The target is Acyl-CoA-binding domain-containing protein 5-like, from Eumetazoa.

Target sequence: MPNLLSHPGSFQPTNEMMLKFYGFYKQATEGPCKLSRPGFWDPIGRYKWDAWSSLGDMTKEEAMIAYVEEIKKFIYLVDLVYL

Starting minibinder sequence: EKLISREELEEIFEEVEEEAKAGGLSEEILEEIEEIYEEPFEDEDEDGEDEVDIERLINVIEIYMQMKRGNPALFSALKRIKNLLEEYLEELEQ

In silico complex, binder last:
Amino acid sequence: MPNLLSHPGSFQPTNEMMLKFYGFYKQATEGPCKLSRPGFWDPIGRYKWDAWSSLGDMTKEEAMIAYVEEIKKFIYLVDLVYL
Amino acid sequence: EKLISREELEEIFEEVEEEAKAGGLSEEILEEIEEIYEEPFEDEDEDGEDEVDIERLINVIEIYMQMKRGNPALFSALKRIKNLLEEYLEELEQ
């Protein structure tokens, strides 16, 4: 069975998609963000914080559902690339 | 150690900002470009000279560029700032 993520030239999640995966995962496991926003010199940390913090009061259950739905979107896009 | 002052970075920013204004970029994009000039110095705890490491700044800008690939106008402005910083760094190394 081919490993779709290891295929030469395989489709990779965009930075936007990876940030959504991260945000929903953190919300689902830890709930709403309570950390302060990282500074200018930590751009990756800033984008991760923004992705998590923007979910506001989304419940852990809602976040888990959103996480699964976002994974499904990525899988669907991978299937389209391999048509 | 290669450093760039607030004044020197401001000159680069002004050049890129004027190019962007001539190209008709929105105020929201211009404000994001201004963050490159202001925030490096706002996040430091120093009260003295406003100087930052050019190579560190270039590396951070590259990461912001990667995150803004979906916004061509902002990506191009950040790339322009990075290129000017690289030219400045080359002049210092001579």
């Amino acid at each position: 069975m081919p490993n779709l993520l290891s295929h030469p030239g395989s489709f990779q999640p965009t930075n936007e998609m990876m940030l959504k995966f991260y945000g929903f995962y953190k919300q689902a496991t830890e709930g709403p963000c309570k950390l302060s926003r990282p500074g200018f010199w930590d751009p990756i940390g800033r984008y991760k914080w923004d992705a998590w913090s923007s979910l506001g009061d989304m419940t852990k259950e809602e976040a888990m559902i959103a996480y699964v739905e976002e994974i499904k979107k990525f899988i669907y896009l991978v299937d389209l690339v391999y048509l | 150690e290669k450093l760039i002052s607030r004044e020197e970075l401001e000159e680069i920013f002004e050049e890129v900002e004027e190019e962007a204004k001539a190209g008709g970029l929105s105020e929201e994009i211009l404000e994001e470009i201004e963050e490159i000039y202001e925030e490096p110095f706002e996040d430091e705890d120093e009260d003295g000279e406003d100087e930052v490491d050019i190579e560190r700044l270039i590396n951070v800008i590259e990461i912001y560029m990667q995150m803004k690939r979906g916004n061509p106008a902002l990506f191009s402005a950040l790339k322009r700032i990075k290129n000017l910083l690289e030219e400045y760094l080359e002049e210092l190394e001579q």

All structures and effects on binding described here come from computation, and none has been measured in an experiment.

## Step 1

What does D43A + Q66S do to the binder? Its loop residue D43 forms a salt bridge with target R46 and a hydrogen bond to the backbone of target F40, while Q66, in helix 3, makes a backbone hydrogen bond with target N15.

The pair is predicted to be tolerated. A43 has no lasting contact and S66 only grazes target N15, so these polar links seem dispensable. The starting design remains the best design so far.

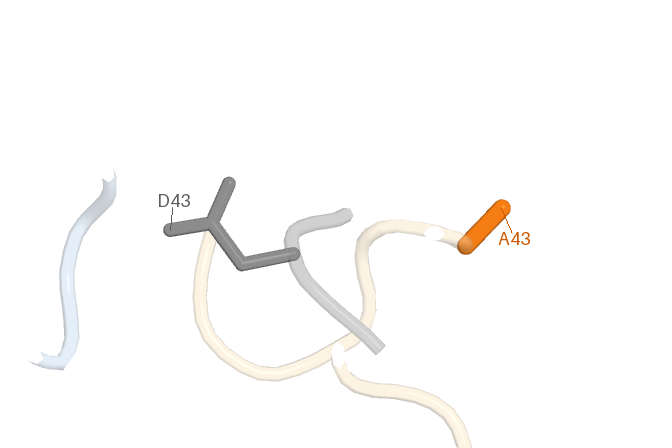
D43A, with the old binder laid onto the new pose and no target residue near enough to draw; close-ups show old side chains in gray, new ones in orange and target residues in blue. Throughout, dashed lines are the polar contacts of just the one model drawn; the text follows the consensus of the predictions, so the two can differ.

## Step 2

How does D43E + I54L fare? It lengthens the acid that reaches target F40 and R46, and changes a helix 3 residue with no regular target contact.

Predicted binding is about the same, and neither edit is kept. E43 merely brushes target G39, F40 and W41, L54 stays out of the interface, and binder I63 loses target I44. Again the salt bridge from position 43 appears optional.

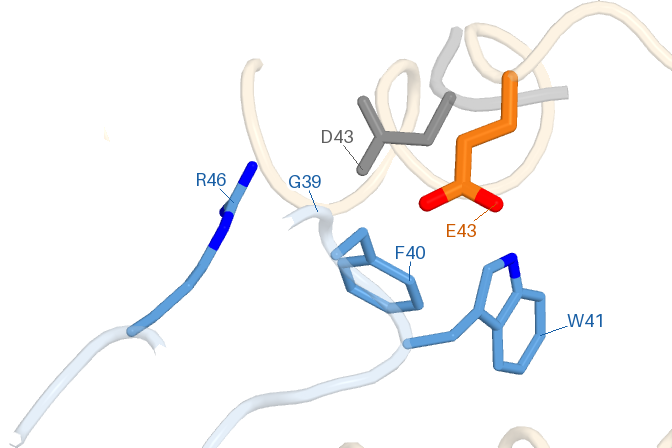
D43E beside target G39, F40, W41 and R46.

## Step 3

What follows from L57Q + I63S? Both sit in helix 3, where L57 packs against target F40 and W41, and I63 against target P43 and I44.

Predicted binding is much weaker, and the pair is dropped. The complex has no reliable arrangement from which to read new contacts. Polar side chains probably cover this hydrophobic surface poorly, though either edit could be responsible.

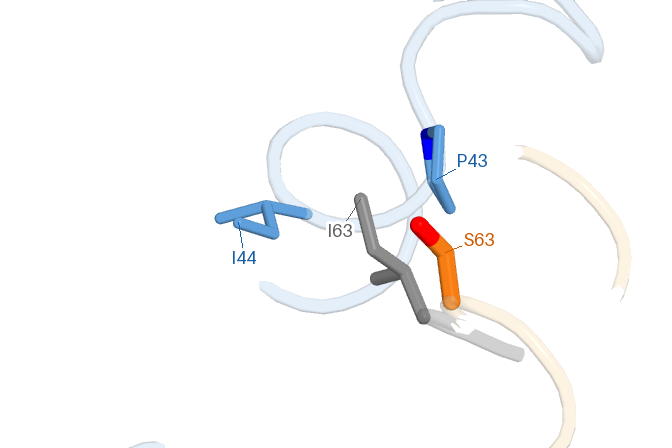
I63S near target P43 and I44, laid onto the earlier design's pose.

## Step 4

What is the effect of R56Y + K68M? These basic residues of helix 3 lie against aromatic rings, R56 on target W41 and K68 on target Y47.

The change is expected to hurt badly, leaving the binder's placement uncertain, and is discarded. Long, positively charged side chains can lie favorably across aromatic faces, and losing one or both may be the cost.

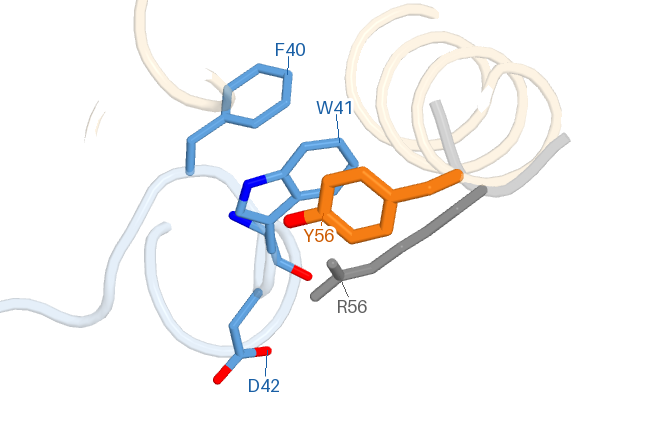
R56Y near target F40, W41 and D42, laid onto the earlier design's pose.

## Step 5

What happens with D43V + Y64F? Besides replacing the loop acid that binds target F40 and R46, it alters Y64 in helix 3, which packs against target F40, P43 and Y47 and hydrogen-bonds to the F40 backbone.

The pair is predicted to be very damaging and is rejected, with no dependable binding mode. Since position 43 has accepted two other residues, suspicion falls on the lost tyrosine hydroxyl, although valine may contribute.

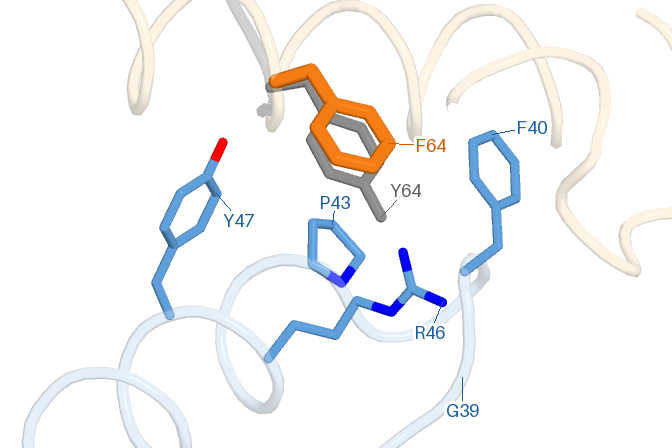
Y64F near target G39, F40, P43, R46 and Y47, laid onto the earlier design's pose.

## Step 6

How does the interface respond to R56M + L57V? Both binder residues touch target W41, and L57 also touches target F40.

The modelled interaction gets far weaker, with no settled position for the binder, so both edits are abandoned. Valine may be too short to cover the two rings and is less suited to helices than leucine. Losing the arginine could matter too.

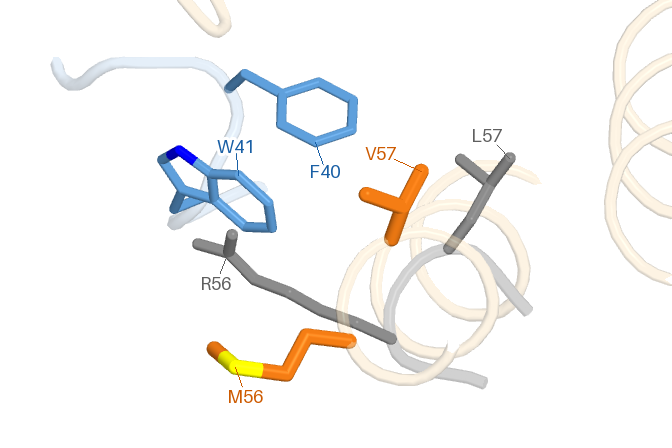
L57V + R56M beside target F40 and W41.

## Step 7

What comes of I36E + E39R in helix 2? I36 only skims target F40, whereas E39 rests against it and forms a salt bridge with target R46.

Predicted binding is far weaker, no clear docking emerges, and the pair is set aside. R39 would plausibly repel target R46, while E36 would bring a charge close to a hydrophobic ring.

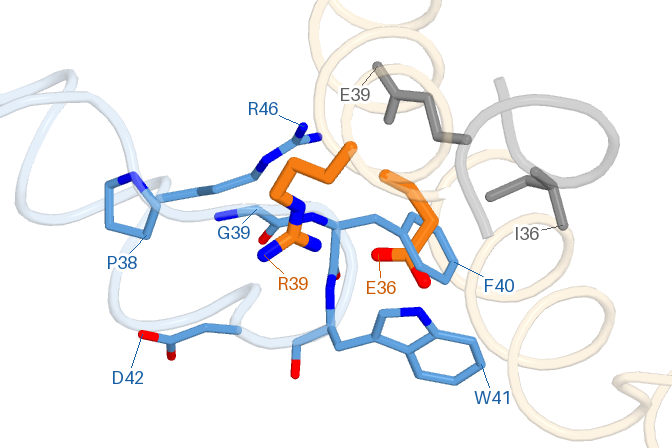
E39R + I36E near target P38, G39, F40, W41, D42 and R46, laid onto the earlier design's pose.

## Step 8

What about R56L + K68Y, another exchange of the binder residues lying on target W41 and Y47?

This is expected to hurt severely and is not kept. The new contacts cannot be placed with confidence. As in step 4, both positive charges are gone, and hydrophobic or aromatic replacements seem unable to compensate. Which position matters more is unresolved.

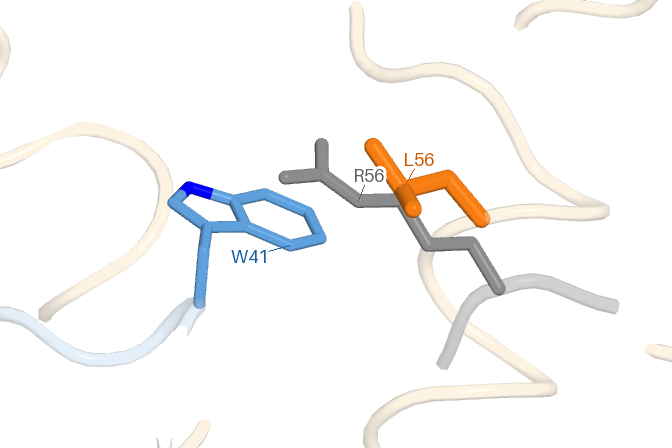
R56L beside target W41.

## Step 9

Where does I36M + L57K lead? I36 lightly touches target F40, and L57 sits against both target F40 and W41.

The modelled interaction gets much weaker and lacks a trustworthy geometry, so the edits are dropped. Lysine would put a charge into a hydrophobic contact. Glutamine, valine and lysine at 57 have all accompanied large losses, which points toward leucine, though each came with another edit.

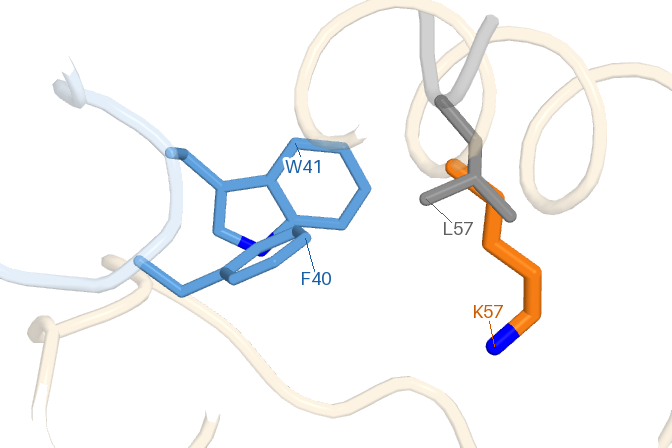
L57K near target F40 and W41, laid onto the earlier design's pose.

## Step 10

What does E39H + I63K bring? E39 contacts target F40 and pairs with target R46, while I63 covers target P43 and I44.

The combination is predicted to be highly damaging, yields no convincing complex, and is discarded. Histidine cannot supply the negative charge for the salt bridge, and lysine likely suits the nonpolar patch poorly. Either could explain the loss.

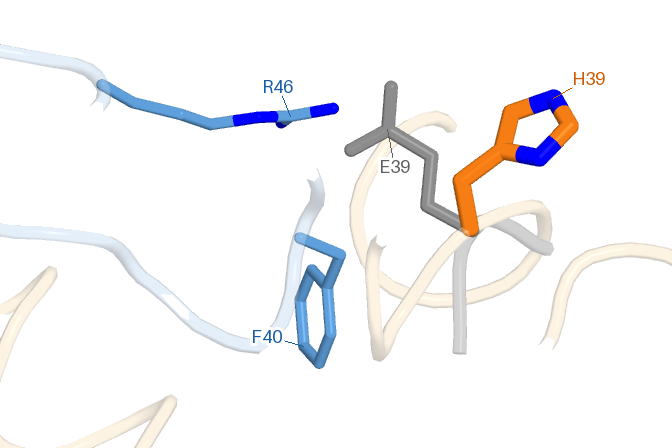
E39H near target F40 and R46, laid onto the earlier design's pose.

## Step 11

How does R56E + M67Q compare with the starting design? R56 lies on target W41, and M67, late in helix 3, spans target N15, L19 and Y47.

Predicted binding is weaker, so the starting design stays. E56 still packs against target W41, but Q67 retains only target Y47. Binder Y64 gains contact with target R46, while D43 loses its hydrogen bond and I63 loses target I44. Reduced hydrophobic coverage at 67 is a plausible cause, as is the charge reversal at 56.

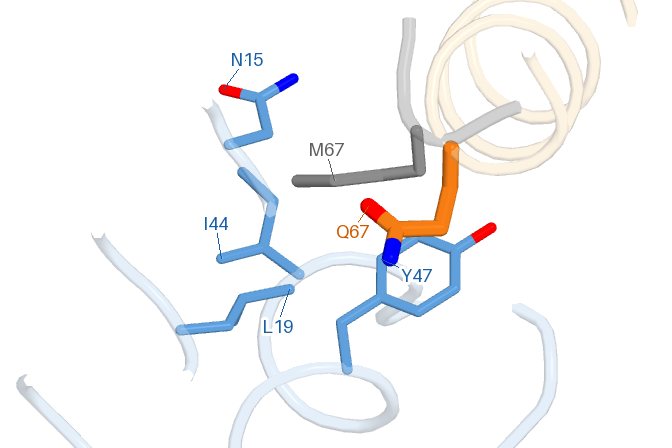
M67Q beside target N15, L19, I44 and Y47.

## Step 12

What results from P40V + Y64H? Binder P40, in helix 2, packs against target F40 and W41 and makes a backbone hydrogen bond with W41. Binder Y64 contacts target F40, P43 and Y47 and hydrogen-bonds to the F40 backbone.

Predicted binding is much stronger, making this the best design so far, and both edits carry forward. V40 still covers both target rings, and H64 packs against target Y47 and forms a new hydrogen bond with it. That bond may help, and replacing proline may steady helix 2, but the two contributions cannot be separated.

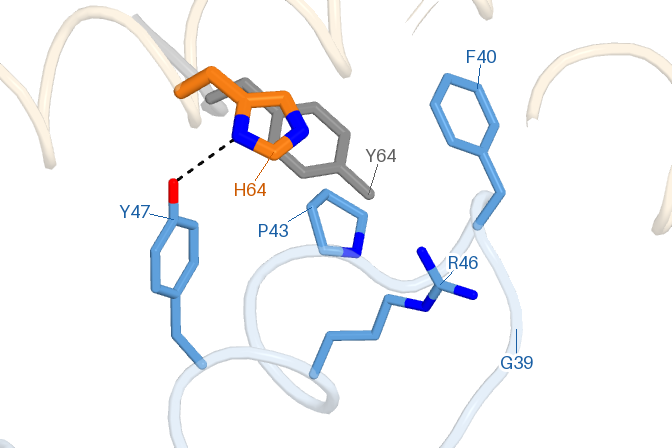
Y64H beside target G39, F40, P43, R46 and Y47.

## Step 13

What does V52M + R69Q do on this new background? V52, in a binder strand, touches target W41, while the loop residue R69 has no consistent target contact.

The modelled interaction gets weaker, and the pair is left behind. M52 still meets target W41, Q69 grazes target N15, and binder E42 gains a salt bridge with target R46. However, binder I36 loses target F40 and binder V40 loses target W41. The longer methionine may disturb how helix 2 sits on these rings.

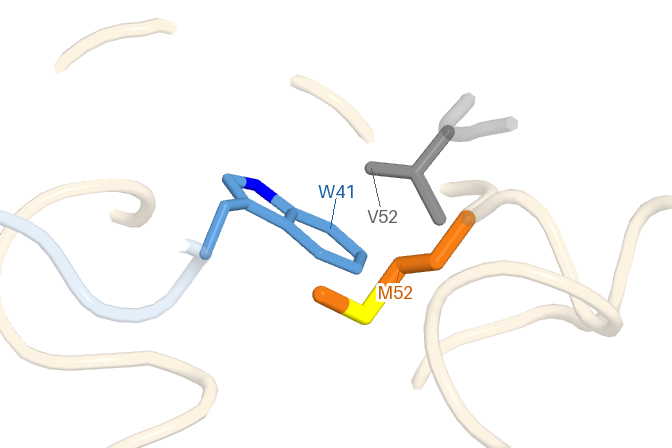
V52M beside target W41.

## Step 14

How does I36M + M67I play out? In the best design so far, I36 packs against target F40, and M67 against target N15 and Y47.

The pair is predicted to be advantageous and joins the best design so far. M36 keeps target F40, while I67 contacts target P43, I44 and Y47, with binder I63 giving up I44. Helix 2 gains salt bridges from E32 to target R37 and R46, and from E35 to target R37.

Isoleucine may fit that hydrophobic patch better, and a slight shift of helix 2 could explain the bridges, but neither edit is isolated. Methionine's acceptance at 36 also suggests that L57K drove the loss in step 9.

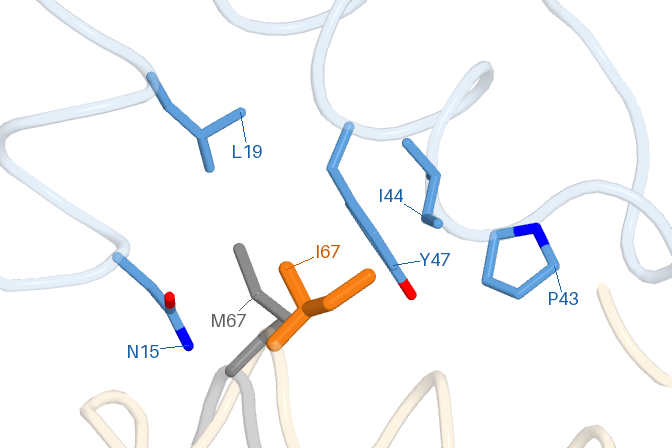
M67I beside target N15, L19, P43, I44 and Y47.

## Step 15

What changes with E39D + H64Y? E39 now touches target G39 and F40, hydrogen-bonds to the F40 backbone and pairs with target R46. H64 packs against target F40, P43 and Y47, with hydrogen bonds to the F40 backbone and to Y47.

Predicted binding is far weaker, and the step 14 design stands. D39 keeps its F40 packing and salt bridge but loses the G39 contact and the hydrogen bond. Y64 retains everything except the hydrogen bond to target Y47. The bridges from binder E32 and E35 also vanish. Glutamate's reach, histidine's extra bond, or both appear to matter.

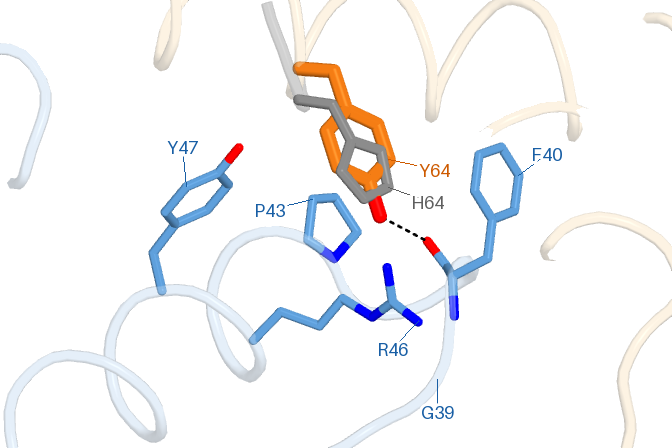
H64Y beside target G39, F40, P43, R46 and Y47.

## Step 16

What is the result of E39K + I67K? E39 engages target G39, F40 and R46, and I67 lies against target P43, I44 and Y47.

These edits are expected to hurt greatly and are rejected, with the bound orientation left uncertain. K39 probably repels target R46, and K67 would place a charge on a largely nonpolar patch.

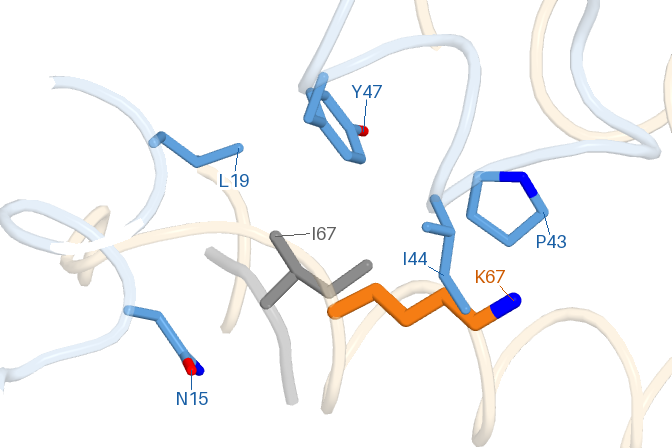
I67K near target N15, L19, P43, I44 and Y47, laid onto the earlier design's pose.

## Step 17

How does V40I + V60T affect the complex? Binder V40 packs against target F40 and W41, with a backbone hydrogen bond to W41. V60, in helix 3, touches both rings and target P43.

The modelled interaction gets much weaker, no reliable fit is found, and neither edit is kept. Isoleucine's extra carbon may crowd the rings, or threonine's hydroxyl may be buried without a partner.

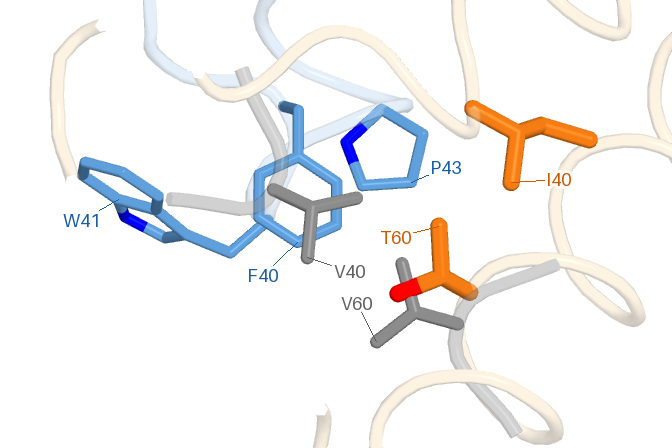
V60T + V40I beside target F40, W41 and P43.

## The resulting design

The best design overall comes from step 14 and carries I36M + P40V + Y64H + M67I. Its predicted binding is much stronger than that of the starting design, and its interface is modelled with confidence.

Final sequence: EKLISREELEEIFEEVEEEAKAGGLSEEILEEIEEMYEEVFEDEDEDGEDEVDIERLINVIEIHMQIKRGNPALFSALKRIKNLLEEYLEELEQ

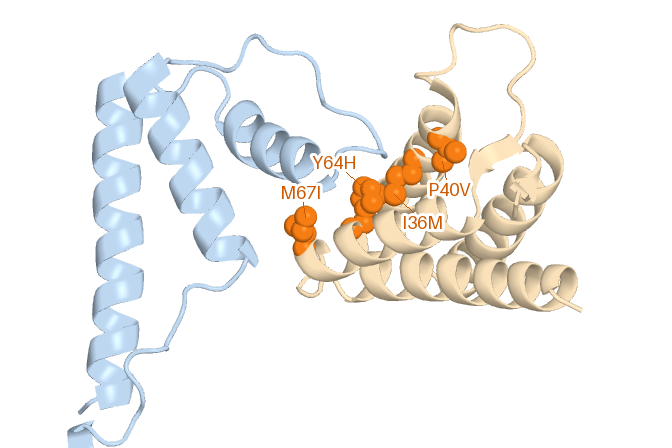
The whole final complex, with the target in pale blue, the binder in pale orange and side chains that differ from the start as orange spheres.

## What the target wants

The predictions favor close hydrophobic packing around target F40 and W41, supplied by binder M36, V40, V52, L57, V60 and I61. Next to this, isoleucines at binder 63 and 67 cover target P43, with I67 also reaching I44 and Y47. At binder 64 they favor histidine, which packs while hydrogen-bonding to both the target F40 backbone and Y47.

Around this core, the favored design has glutamate at 39 facing target R46, E32 and E35 pairing with target R37, and R56 and K68 lying against target W41 and Y47. The polar contacts of binder D43 and Q66 look optional.

Because every edit came in a pair, the cautions about single positions are inferences. The predictions argue against polar or charged residues at binder 57, 60, 63 and 67, shortening or removing the acid at 39, phenylalanine at 64, and giving up the basic residues at 56 and 68. Size appears to matter too, since larger side chains at 40 and 52 and a smaller one at 57 all accompany weaker predicted binding.